The target is a protein from Rhodobacterales bacteria annotated as containing a type IV restriction endonuclease Mrr domain, and the sequence here may be just one domain of it.

Target sequence: MATEMELAAILCSLILGGEVEQRHYFDVVDRRHHIRVDCETDSHVVEVGFDDKRSSNDSLHQALFSANLTGKLPMIVIIDTNGFEENVQYQIETVARMTGVSYMTVTEDFLIRWQMTEPFRQNRSTLFRQVETAAVN

The site is helical, combining an early stretch of the target, Glu6 to Leu14, with a later one, Glu108 to Asn123. The binder is a nanobody, numbered straight along its chain rather than by an antibody scheme.

Starting design: EVQLVESGGGLVQTGGSLRLSCTASGSISIFNSMGWYRQVPGTQYELVAGITSGGLTLYEDSVKGRFTISRDNAKNTLYLQMNSLKPEDTGMYYCAGITISTRSSSWGQGTQVTVSS

Predicted structure:
């Protein structure tokens, strides 16, 4: 649980530049409801799933509905932690293509390495501070 | 705001061991991950080892099996146990903590590790 939340945050905040767990409201017959978008950027609503079949099946529905509510482009990203069956991947990719949903997969290892190397992607002043530690900036 | 201070570096012979410590001025639980980084003068920094708040670890290939990263949240300290040291492990070792929500990192001042032949 905590590990899955951490991986999603790496993907959303550090890689995609988005905000996690954004709520959007809509009314159905005098009642207000909401959905929660896993990751939202300026251009996309992103459903983040793991290589669990149930999680992957719900993602297309949520991505498309969220896109309709927000006017943004739908995207699905699957975080592969345990290996992903080729048959399931083919089906999801095929339906995503048919419906205009961007689809991609990333590995857990890639996300962990991305987080650990984040300091190297920070601005030039941070890098110079590391080089000049003895100078006490 | 949280300050990190490395200690435990020094001069050691090839095959020897050192244990680096990184002590924080506040709670290290604020970091999503922490790591040890090193620089040989005139080169780029490289990640030596990292550990997430959930306990997942990552090691550079050249140190796997020889180095062990660990953290003690009660003592607000990150450790790097370095065994079977080689001259190529010589460098300045830095401790850092990374916070995803603010896209920020906190760095220590570094501790020198020198491995003689």

At the outset, the nanobody's CDR2 lies against target Glu6, Ile112, Arg113 and Met116, while CDR3 reaches from Ala9 and Leu14 to Pro119. Framework residues cover target Met116, Pro119 and Phe120. Every structure and every effect on binding here is a computer prediction, not a measurement. Each variant is made from the running best and compared with it.

True or false: T52I/L56G changes predicted binding very little? In CDR2, Thr52 rests on target Glu6 and Leu56 on target Ile112. True, so the starting design remains the running best. Gly56 only grazes the target's Met1, but Ile52 now meets its Ala2 and Ile112, so one change may offset the other.

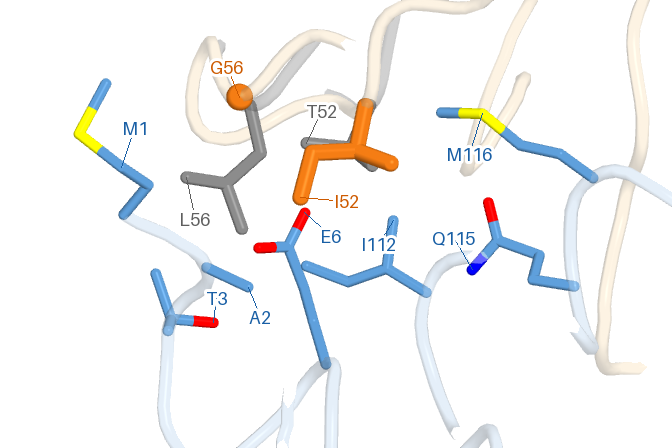
T52I/L56G near target Ala2, Glu6 and Ile112, with old side chains in gray, new ones in orange and target residues in blue. The close-ups each come from a single predicted structure, whose polar contacts are dashed; only those that persist from model to model count as bonds in the text.

Does binding rise after I51H/S104W? Ile51 in CDR2 barely reaches target Met116, and Ser104 in CDR3 only brushes target Gln122. No, the prediction stays flat, and neither change is kept. His51 remains peripheral and Trp104 finds no stable partner. The pose shifts, with the binder's Thr102 replacing Ile100 against target Leu14, apparently an even trade.

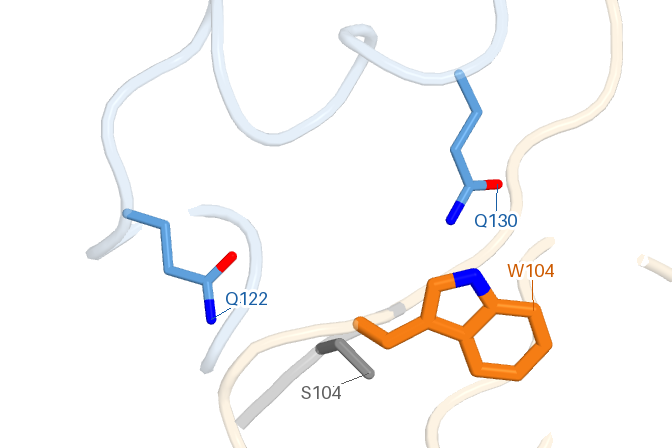
S104W with target Gln122 and Gln130.

Is R103N worth synthesizing for tighter binding? Arg103 in CDR3 hydrogen-bonds to the backbone of target Ser13. Probably not, as predicted binding looks unchanged, and it is set aside. Asn103 bonds to target Glu118 and Gln122 instead, while the binder's Tyr45 loses touch with target Val131. The arginine seems replaceable, but new hydrogen bonds bring no net gain.

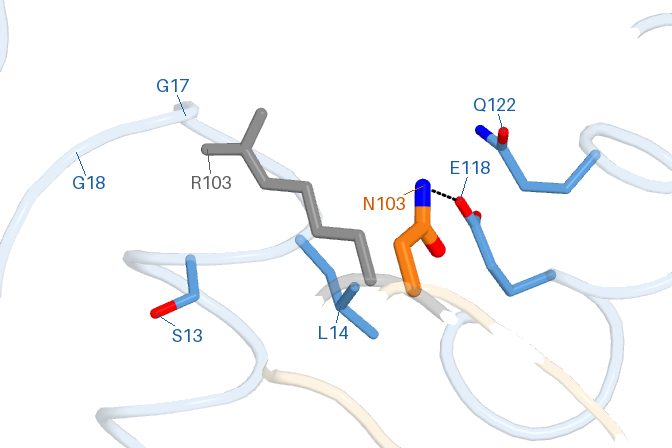
R103N among target Ser13, Glu118 and Gln122.

Is S33D/R103M likely to make the binder stickier? Ser33 in CDR1 hydrogen-bonds to target Gln115 and leans on Met116, while Arg103 holds the target's Ser13 backbone. No, it is predicted to be less sticky and is dropped. The model cannot place this variant reliably. Since position 103 has already tolerated a change, a charge at position 33 is the likelier culprit, though neither change is tested alone.

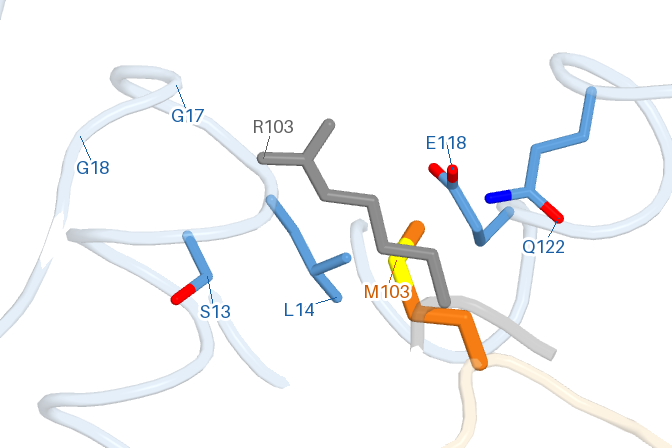
R103M near target Ser13, Leu14 and Glu118.

Consider S33Q/I100W: does it raise, lower or preserve binding? Ser33 bonds to target Gln115, and Ile100 in CDR3 nestles against target Ala9, Leu14 and Gln115. It lowers predicted binding and is discarded. No dependable pose emerges. Both new side chains are larger, so crowding around the target's Gln115 is plausible.

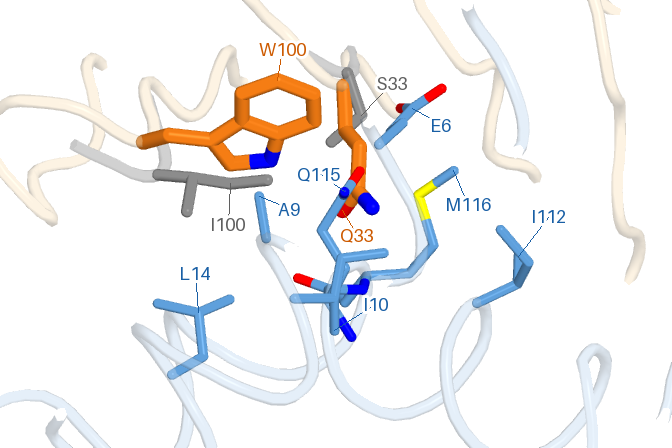
S33Q/I100W laid onto the earlier design's pose, with target Ala9, Leu14, Gln115 and Met116.

True or false: L56I/R103V makes little difference to binding? Leu56 sits on target Ile112, and Arg103 bonds to the backbone of target Ser13. False; predicted binding improves, and this becomes the running best. Ile56 keeps the target's Ile112 and adds Met1 and Ala2. Val103 settles against target Ser13 and Leu14, its backbone bonding to Gln122, and the binder's Ser33 gains a backbone bond to target Gln115. Branched, nonpolar side chains probably suit these greasy patches, though the credit cannot be divided between them.

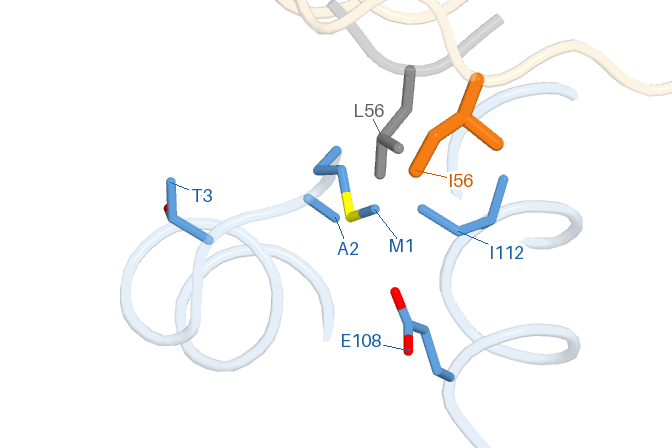
L56I beside target Met1, Ala2 and Ile112.

Does binding rise after I56H? The newly installed Ile56 touches target Met1, Ala2 and Ile112. No, it is predicted to fall, so isoleucine stays. His56 retains the target's Ile112 but lets go of Met1 and Ala2. A flat, polar ring is probably a poorer match for that nonpolar cluster.

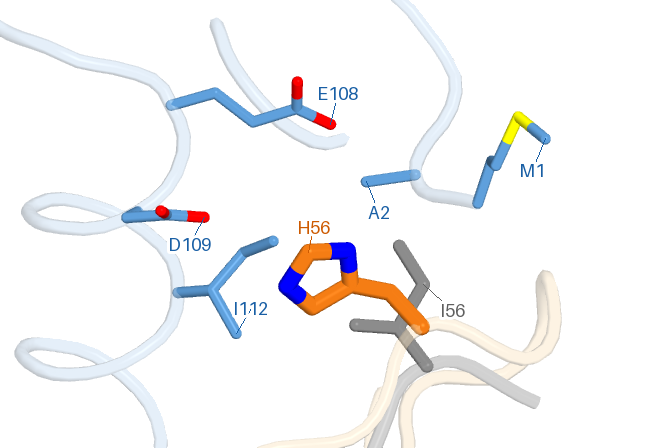
I56H with target Met1, Ala2 and Ile112.

Would N32R/G55S be worth making in pursuit of a tighter binder? Asn32 in CDR1 skims target Glu6 and Gln115, and Gly55 in CDR2 has no lasting contact with the target. No, it is predicted to bind far worse and is left behind. There is no trustworthy pose, and the sparse original contacts do not explain the loss. Arginine may be too bulky, or the loop may need a backbone shape that glycine adopts more easily.

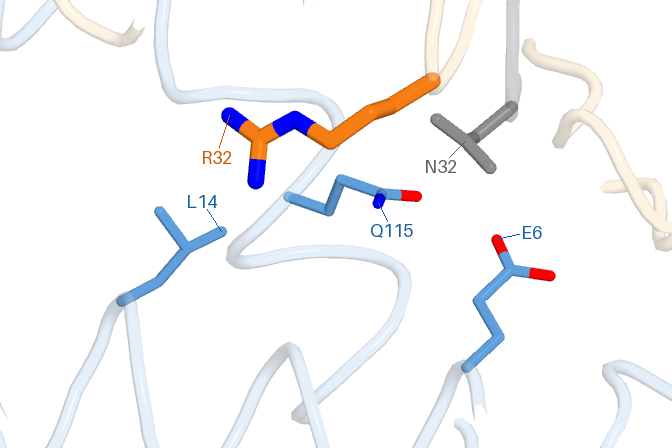
N32R near target Glu6, Leu14 and Gln115.

Is I98V likely to make the binder stickier? Ile98 in CDR3 lies against target Glu118 and Pro119. Yes, the model expects it to be stickier, and it becomes the running best. Val98 keeps the same partners, and the framework's Trp107 now reaches target Asn123. Removing a methyl group may let the nanobody seat more comfortably around the target's proline.

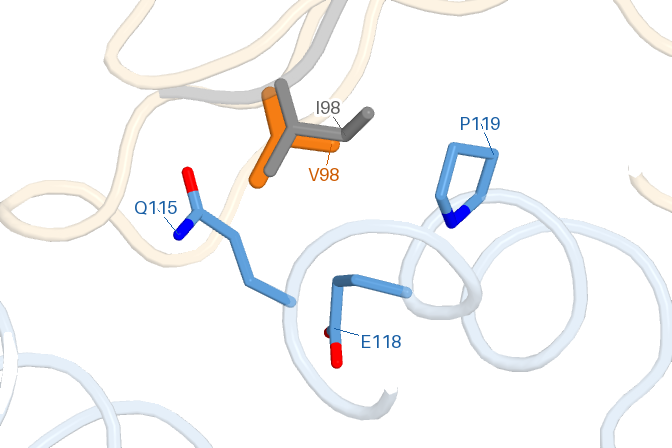
I98V beside target Glu118 and Pro119.

What does S33V/S53R do to binding? Ser33 now presses on target Gln115 and hydrogen-bonds to it through both backbone and side chain, while Ser53 in CDR2 just reaches target Glu6. It lowers predicted binding sharply and is not kept. The complex can no longer be modelled with confidence. Valine removes a hydroxyl and adds bulk, and arginine may not fit despite the nearby negative charge. Either could be responsible.

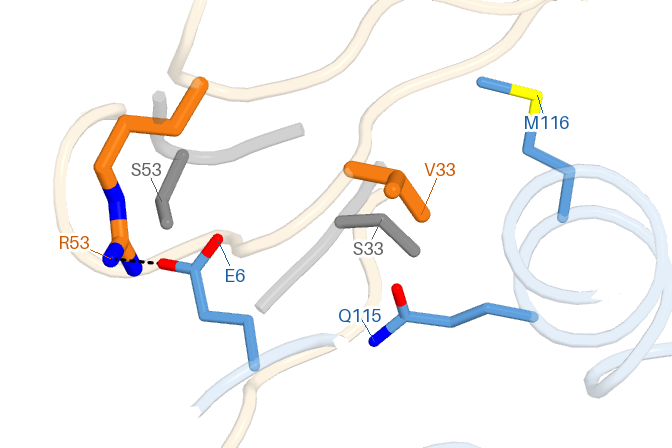
S33V/S53R with target Glu6, Gln115 and Met116.

True or false: V103I/S104H leaves binding much as it was? Val103 rests on target Ser13 and Leu14 with a backbone bond to Gln122, which the binder's Ser104 only brushes. False; predicted binding deteriorates badly, and the pair is dropped. Ile103 keeps only the target's Leu14, and His104 adds no real contact. The larger residues may push this part of CDR3 out of position.

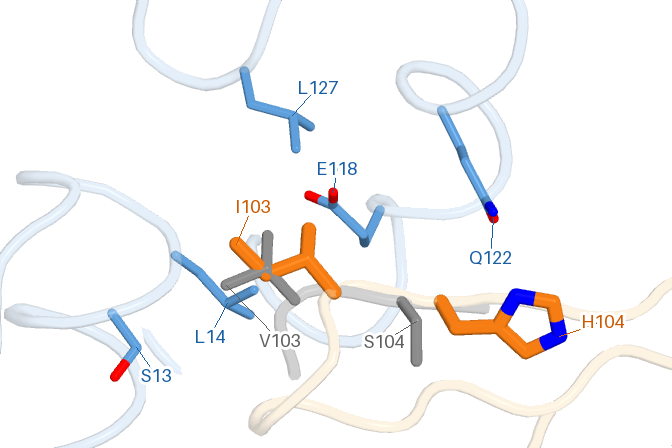
V103I/S104H near target Ser13, Leu14 and Gln122.

Does binding go up with V98L? Val98 is tucked against target Glu118 and Pro119. No, the prediction falls steeply, so valine stays. Leu98 contacts target Met116 instead. The binder's Ser33, Ala96 and Val103 also lose their packing against target Gln115, Pro119 and Ser13, respectively. Leucine is longer and branches farther from the backbone, which seems to unsettle the surrounding interface.

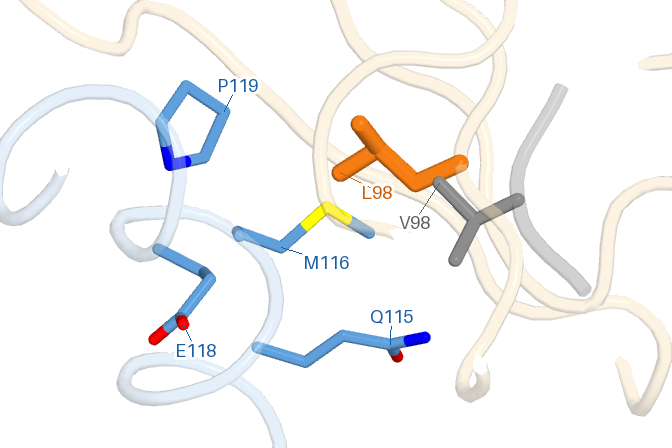
V98L among target Met116, Glu118 and Pro119.

Is V98S worth synthesizing for tighter binding? It replaces the same valine on target Glu118 and Pro119. No, it is expected to bind worse and is passed over. Ser98 keeps Pro119 but loses Glu118. Elsewhere, the binder's Ser33 gives up a hydrogen bond to target Gln115, and Val103 leaves target Ser13. Serine is probably too small and polar to fill the space.

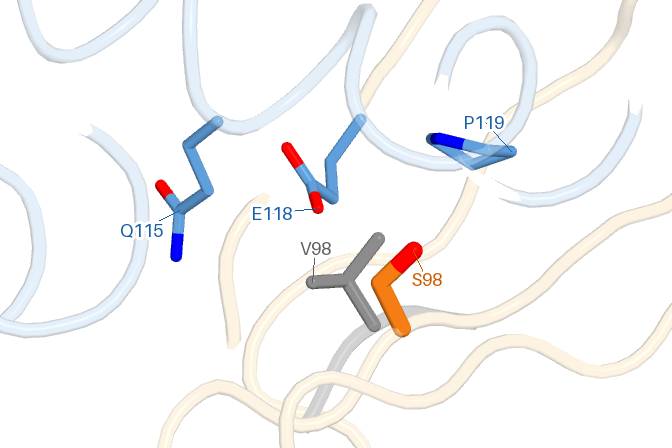
V98S with target Gln115, Glu118 and Pro119.

Should T52N/S105T make the binder stickier? By now Thr52 only grazes target Ile112, Gln115 and Met116, while Ser105 in CDR3 touches target Pro119. Yes, it is predicted to be stickier and takes over as the running best. The contacts do not explain why: both positions keep their partners, and the binder's Ser33 even loses a hydrogen bond to target Gln115. Threonine's extra methyl might fit the proline better, but Asn52 could matter as much.

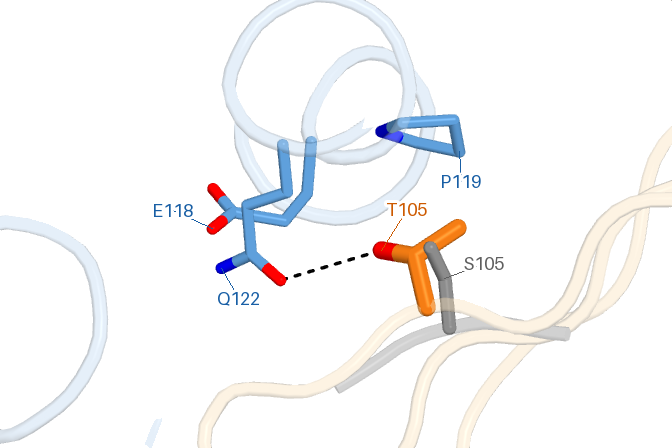
S105T beside target Glu118, Pro119 and Gln122.

Consider V98I: does it raise, lower or preserve binding? Val98 still sits on target Glu118 and Pro119, and this change restores the original residue. It lowers predicted binding, so Val98 is retained. Ile98 touches the same partners, which suggests that the difference lies in how snugly it fits. Valine has now beaten isoleucine in two backgrounds.

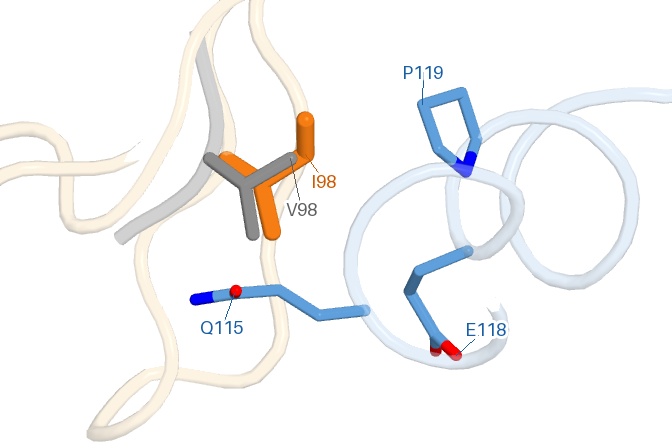
V98I next to target Glu118 and Pro119.

True or false: S33T/V103F has little effect on binding? Ser33 lies against target Gln115, and Val103 against target Ser13 and Leu14. False; predicted binding is far worse, and the variant is discarded. The model finds no convincing arrangement. Both changes add bulk at close contacts, modestly with threonine and greatly with phenylalanine, so either may be too large.

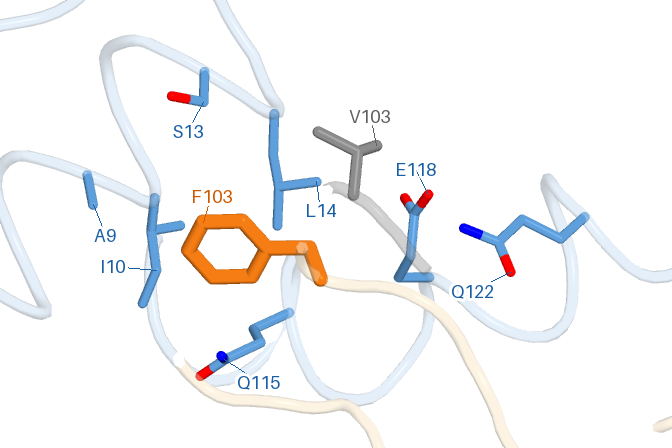
V103F near target Ser13, Leu14 and Glu118.

Does binding rise after S53Y/T105L? Ser53 now hydrogen-bonds to target Glu6, and Thr105 rests on target Pro119. No, it is predicted to fall a long way, and neither change is kept. No reliable pose is found. Tyrosine is unlikely to reproduce serine's short-range bond, and leucine may crowd the proline, but their effects cannot be separated.

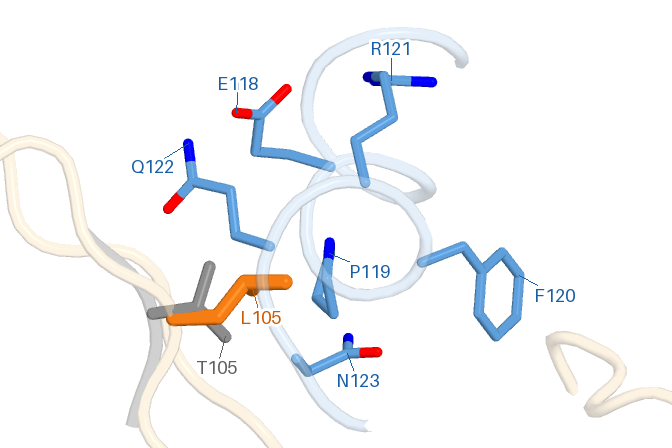
T105L laid onto the earlier design's pose, with target Glu118, Pro119 and Gln122.

The best design overall carries T52N/L56I/I98V/R103V/S105T. It has a confidently modelled interface and is predicted to bind far better than the starting nanobody.

Final design: EVQLVESGGGLVQTGGSLRLSCTASGSISIFNSMGWYRQVPGTQYELVAGINSGGITLYEDSVKGRFTISRDNAKNTLYLQMNSLKPEDTGMYYCAGVTISTVSTSWGQGTQVTVSS

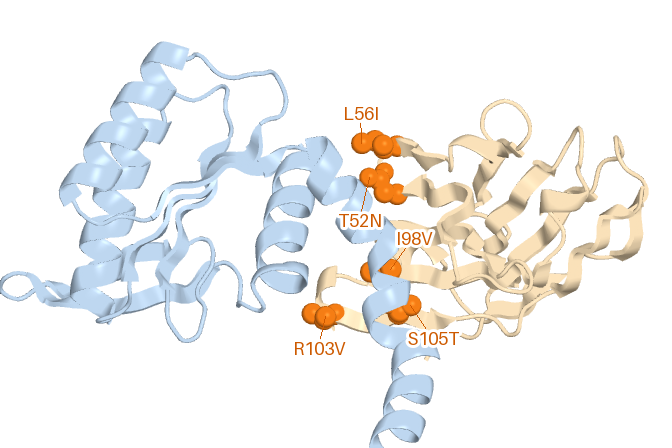
The whole final complex, with the target in pale blue, the binder in pale orange and side chains that differ from the start as orange spheres.

For this target, the predictions favor compact, largely nonpolar side chains that fit closely against its helices. Target Pro119 is the hub, surrounded by the binder's Tyr37, Ala96, Val98, Thr105 and Trp107. Position 98 gives the clearest lesson: valine does better than the larger isoleucine and leucine, and better than the smaller, polar serine.

On the early helix, the favored design places Ile100 against target Glu6, Ala9, Ile10 and Leu14, and Val103 against Ser13 and Leu14. On the later stretch, its Ile56 covers target Ile112, where histidine does worse, and its Leu58 covers Arg113 and Met116. Framework Tyr37, Tyr45 and Leu47 enclose target Phe120, although those positions are never varied.

Polar contacts complete the modelled interface: binder Ser53 bonds to target Glu6, the backbone of Asn32 to target Gln115, and Tyr37 to the backbone of target Met116. The predictions favor keeping serine at binder positions 33 and 53 and avoiding large side chains at 32, 100, 103 and 105. That advice is more tentative, because the losing variants behind it all carry a second change.